# Mutations in a nanobody directed at the phosphatase Herzog

The target was the FCP1 homology domain of the phosphatase Herzog from Drosophila melanogaster.

Target sequence: TDMHRKCMVIDLDETLVHSSFKPIPNADFIVPVEIDGTVHQVYVLKRPHVDEFLQKMGELYECVLFTASLAKYADPVADLLDKWNVFRARLFRESCVYYRGNYIKDLNRLGRDLQKIVIVDNSPASYIFHPDNAVPVKSWFDDVTDCELRELIPLFEKL

Starting nanobody, numbered sequentially along the chain: QVQLVESGGGMVQPGGSLRLSCAASGFTFKLSNMHWVRRAPGKGPEWVSTIRAIGGLTYYADSVKGRFTISRDNAKNTLYLQMNSLKPEDTALYYCAKSEFIGDLALFEADYWGQGTQVTVSS

All structures and outcomes described here were computed predictions, and none was tested by experiment.

(1) R52Y+I102A against the starting design: the advantage in predicted binding went to the variant. In the binder's CDR2, R52 had hydrogen-bonded to target S139 and the backbone of N122, whereas tyrosine lay against S139 and F141. In CDR3, the smaller A102 kept the contact with target E14 but lost F141. Elsewhere, the losses included a salt bridge from binder D111 to target R93. These contacts did not readily explain the gain, and neither mutation could be credited alone. The variant became the incumbent, the best design so far.

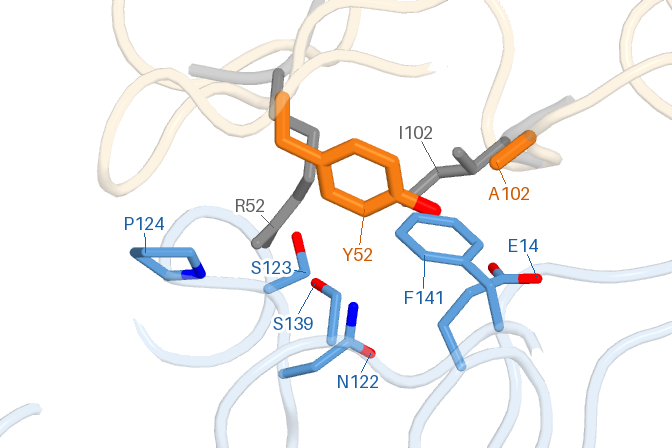
R52Y+I102A beside target E14, N122, S139 and F141, with old side chains in gray, new ones in orange and target residues in blue. These views use one predicted model apiece and draw its polar contacts as dashes; some don't hold up in repeat predictions, and the text doesn't count them.

(2) For this binder, I54D was predicted to help binding. The CDR2 isoleucine had rested on P124, in a target helix, while the aspartate found no lasting partner. A charged group may have suited a partly exposed position better than a hydrocarbon, but the contacts gave no explanation. The mutation was carried forward.

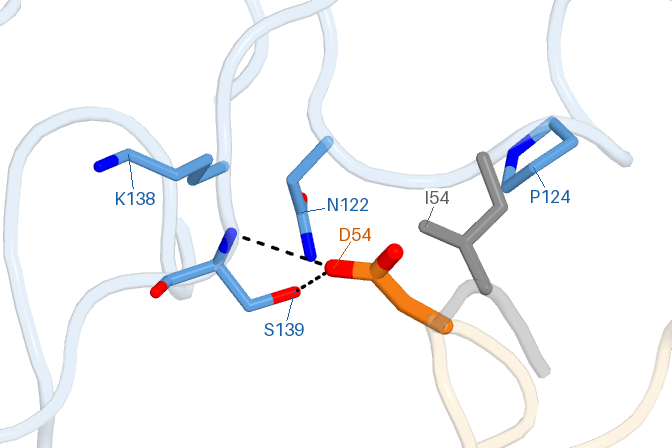
I54D near target N122, P124, K138 and S139.

(3) The D104Y+L105Y variant was predicted to bind far less tightly than the incumbent. In CDR3, D104 had hydrogen-bonded to target S20 and the backbone of F21, and L105 had fitted among target S19, S20, V42 and Y73. The variant could not be placed reliably, so its contacts were unknown. Two bulky rings probably could not reproduce the close fit of a short carboxylate and a leucine.

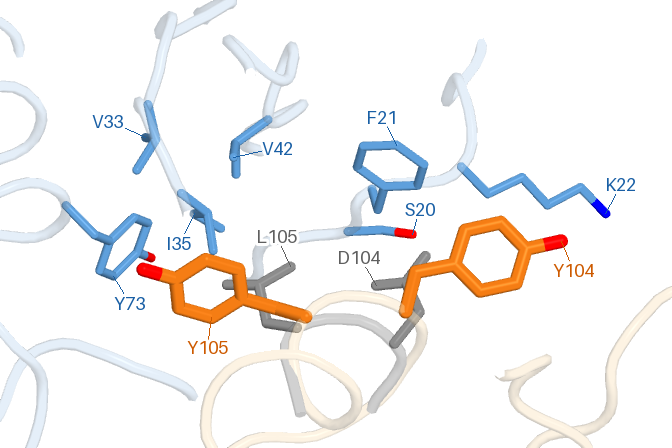
D104Y+L105Y with target S20, F21, K22, V42 and Y73.

(4) Between E100S and the incumbent, predicted binding favored the incumbent. The binder's CDR3 glutamate had lain along target A68, R93 and Y103, which serine only grazed. Binder L105 also lost target V42, although binder K98 gained packing against target G101. The likely value of glutamate was its reach, since even a charged side chain offers methylene groups for packing.

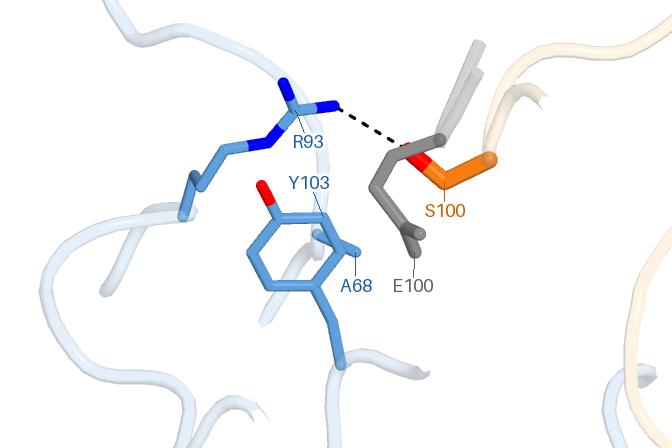
E100S beside target A68, R93 and Y103.

(5) E109L hindered the modelled binding of this nanobody. The CDR3 glutamate had touched target L70 and formed a salt bridge with R93, in a target helix. Leucine retained L70 and added target S69, but could not pair with the arginine. The extra nonpolar contact apparently did not repay the loss of a complementary charge.

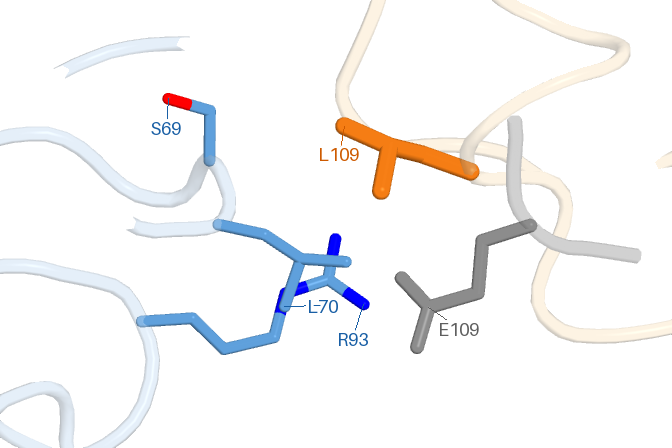
E109L among target S69, L70 and R93.

(6) With G26R+F108L, the predicted complex was about as tight as the incumbent's. Binder position 26, in CDR1, made no persistent contact as either residue. In CDR3, F108 had covered target F21, V33, I35 and Y73, while leucine reached only F21 and I35. A smaller hydrophobic side chain thus seemed adequate for this nonpolar patch, at least alongside G26R. The incumbent was retained.

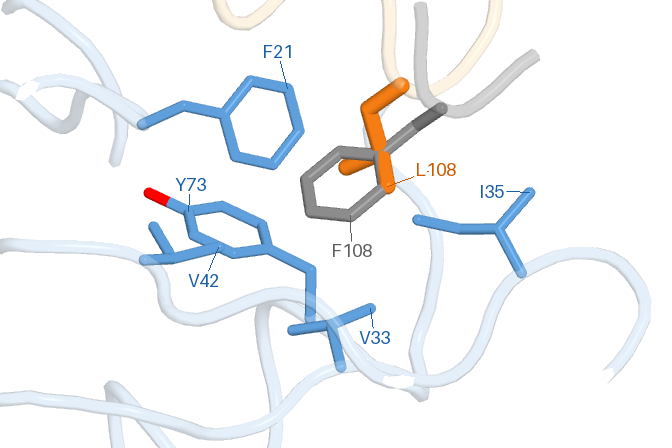
F108L facing target F21, V33, I35, V42 and Y73.

(7) F27W+D104R against the incumbent: the incumbent held a large advantage in predicted binding. Binder F27, in CDR1, had leaned on target G101, and binder D104 had hydrogen-bonded to target S20 and the F21 backbone. No dependable arrangement emerged for the variant. Arginine, long and positive, was presumably a poor substitute for a compact hydrogen-bond acceptor, though the larger ring at position 27 may have shared the blame.

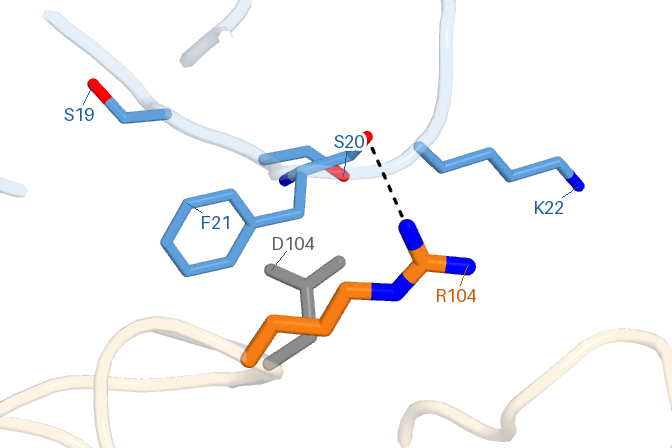
D104R alongside target S19, S20, F21 and K22.

(8) In this nanobody, K30S+Y52R improved predicted binding. Neither lysine nor serine at CDR1 position 30 engaged the target consistently. The return to arginine at binder position 52 exchanged packing against target F141 for a hydrogen bond to target S139. That bond may have helped, as may removal of the lysine, but the effects were not separated. Opposite mutations at position 52 had now each appeared in an improved pair, leaving its preference unsettled. This variant became the incumbent.

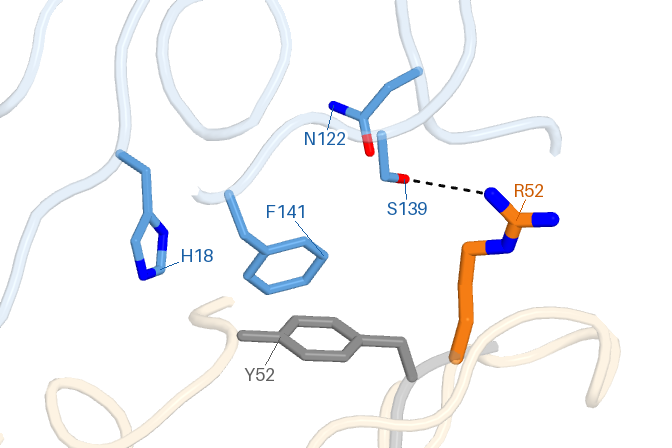
Y52R near target H18, N122, S139 and F141.

(9) The L31G+E100S variant was computed to bind much less tightly than the incumbent. In CDR1, L31 had nestled against target N102, A125 and I128, whereas glycine scarcely reached A125. Serine at binder position 100 again replaced packing against target A68 and Y103 with glancing contacts. E100S alone had cost less on an earlier incumbent, which suggested that stripping away the leucine added a penalty of its own.

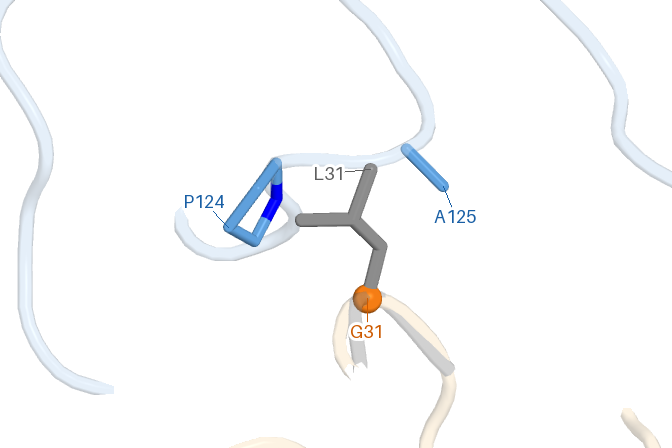
L31G near target P124 and A125, with the old binder superimposed on the new pose.

(10) When L57A was compared with the incumbent, the predicted advantage lay with the incumbent. The CDR2 leucine had pressed against F141, in a target loop, and alanine hardly met that ring. Binder R52 gained a salt bridge with target E14 and a hydrogen bond to target N122, but these polar additions seemingly failed to make up for the lost hydrophobic cover.

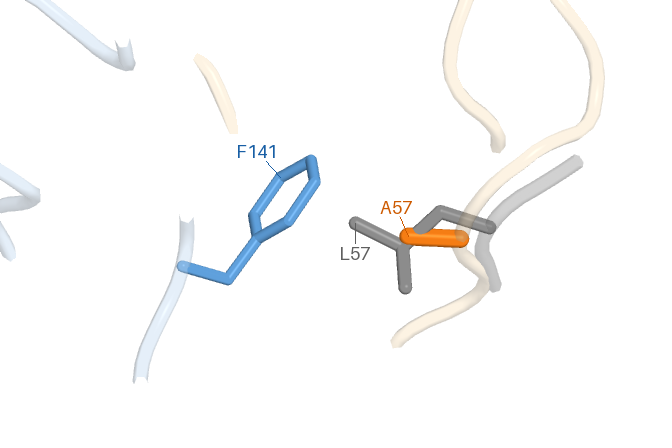
L57A beside target F141, with the old binder superimposed on the new pose.

(11) For this binder, T28H+L57F was expected to hinder binding. In CDR1, histidine preserved the main-chain hydrogen bond from position 28 to target R100 and added packing there, but the bond to target N102 disappeared. Binder F57 still met target F141, while binder R52 lost its hydrogen bond to target S139. Either missing bond could have mattered, and the cost could not be assigned to one mutation.

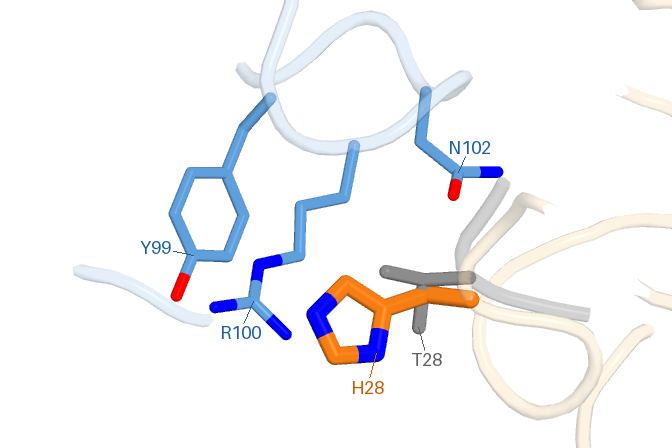
T28H next to target Y99, R100 and N102.

(12) The modelled complex with S32R+Y59V was far weaker than that with the incumbent. In CDR1, arginine kept serine's hydrogen bond to target N102, packed against that residue and also bonded to the target's G101 backbone. In CDR2, valine touched target F141 as tyrosine had. Binder K98 gained packing against G101, and binder R52 lost its bond to target S139. These changes did not account for so large a decline, and showed that added contacts need not improve a design.

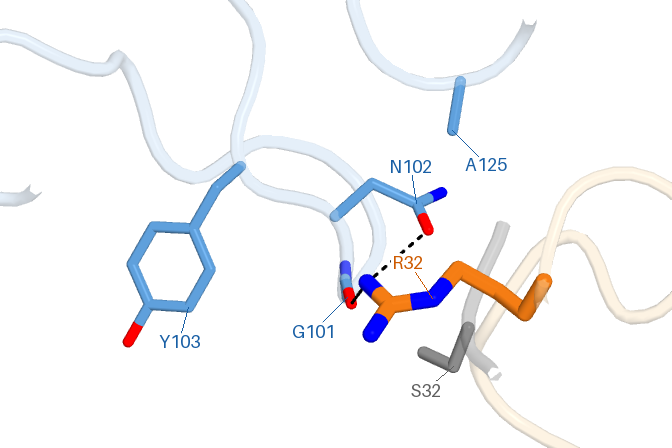
S32R with target G101, N102, Y103 and A125.

(13) L31N+L105R against the incumbent: predicted binding favored the incumbent by a wide margin. Binder L31 had contacted target N102, A125 and I128, and binder L105 had occupied a site lined by target S19, S20, F21, V42 and Y73. The variant's position on the target was too uncertain to interpret. Both mutations put polar groups where leucines had packed, and burying them would plausibly have been costly, especially the charged arginine.

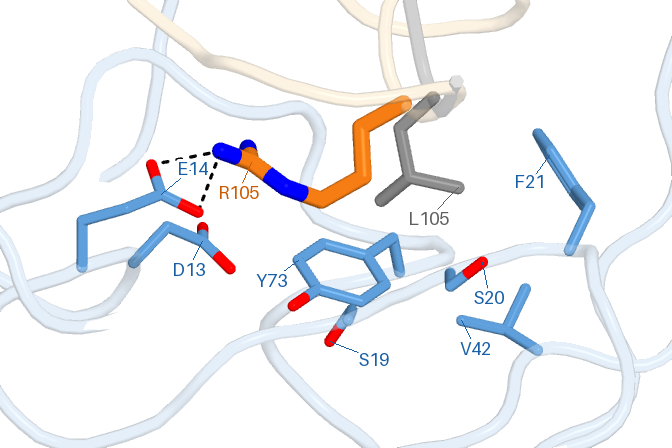
L105R among target S19, S20, F21, V42 and Y73.

(14) E100D+L105A severely hindered the nanobody's computed binding. Both CDR3 side chains were shortened: E100 had reached target A68 and Y103, and L105 had filled the site around target F21, V42 and Y73. The variant adopted no trustworthy binding mode. Because aspartate preserved the charge, lost reach and volume offered the simplest explanation, although the share of each mutation was unknown.

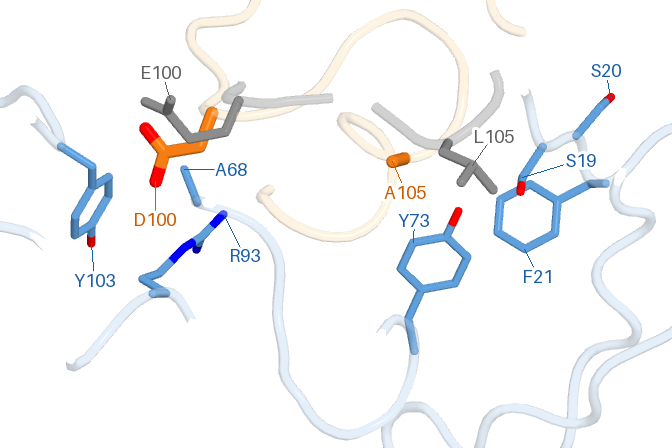
E100D+L105A with target F21, A68, Y73, R93 and Y103, the variant being superimposed on the earlier design's pose.

(15) The L57Y+F108R variant was predicted to hold the target far less tightly than the incumbent did. Unlike leucine, tyrosine at binder position 57 kept no stable contact with target F141. Binder F108 had spanned target F21, V33, I35 and V42, whereas arginine met only F21 and I35. Binder L105 also lost target S20, while binder F101 gained target D13. A charge on the hydrophobic patch was a plausible liability, but this pair alone could not establish it.

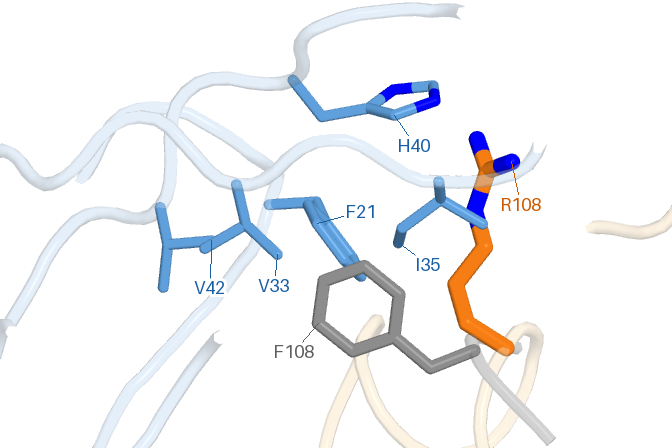
F108R facing target F21, V33, I35, H40 and V42.

(16) L57Y alone against the incumbent: the advantage in predicted binding stayed with the incumbent. Leucine had contacted target F141, and here tyrosine lay against both F141 and S139, while binder R52 lost its hydrogen bond to S139. With alanine and both aromatic replacements appearing only in poorer variants, a medium aliphatic side chain seemed to fit best. The decline was smaller than with L57Y+F108R, implicating F108R in that pair's additional loss.

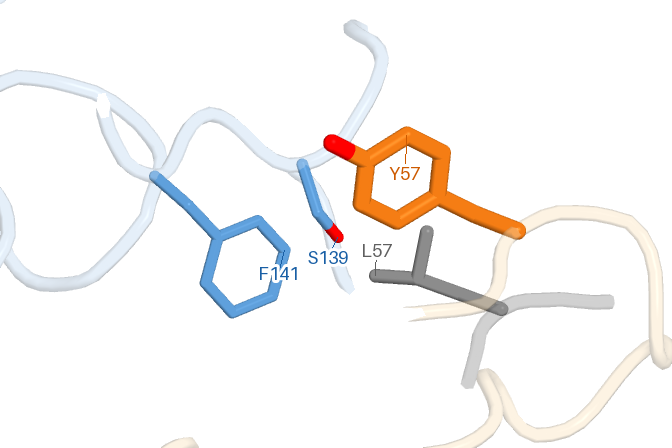
L57Y beside target S139 and F141.

The best design overall was variant 8, which differed from the start by K30S+I54D+I102A. It ranked far above the starting nanobody in predicted binding, and its interface was modelled with confidence.

Final sequence: QVQLVESGGGMVQPGGSLRLSCAASGFTFSLSNMHWVRRAPGKGPEWVSTIRADGGLTYYADSVKGRFTISRDNAKNTLYLQMNSLKPEDTALYYCAKSEFAGDLALFEADYWGQGTQVTVSS

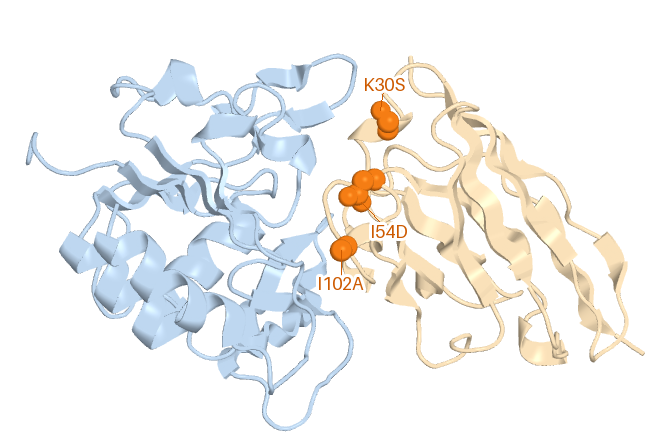
The whole final complex, with the target in pale blue, the binder in pale orange and side chains that differ from the start as orange spheres.

The predictions favored a binder whose CDR3 combined acidic and hydrophobic side chains. Single mutations supported a long glutamate at position 100, against target A68 and Y103, and a negative charge at 109, opposite target R93. Paired mutations suggested a short hydrogen-bond acceptor at 104 for target S20 and the F21 and K22 backbone, and a leucine at 105 for the site beside target V42 and Y73. Binder position 108 was best kept nonpolar, as phenylalanine or perhaps leucine, over target F21 and I35.

Outside CDR3, the predictions favored leucine at binder position 57 against target F141, and probably leucine at 31 against target A125 and I128. The preferred design also kept hydrogen bonds from binder T28 and S32 to target N102 and from binder R52 to target S139, along with binder Y59 on F141. Aspartate was preferred to isoleucine at binder position 54 despite making no lasting contact, and small residues were accommodated at 30 and 102. The mutations to avoid, on this computed evidence, were those that shortened the packing side chains at binder positions 31, 57, 100 or 105, removed the charge at 109, put bulky residues at 104 or rings at 57, or brought arginine into the nonpolar sites served by 105 and 108.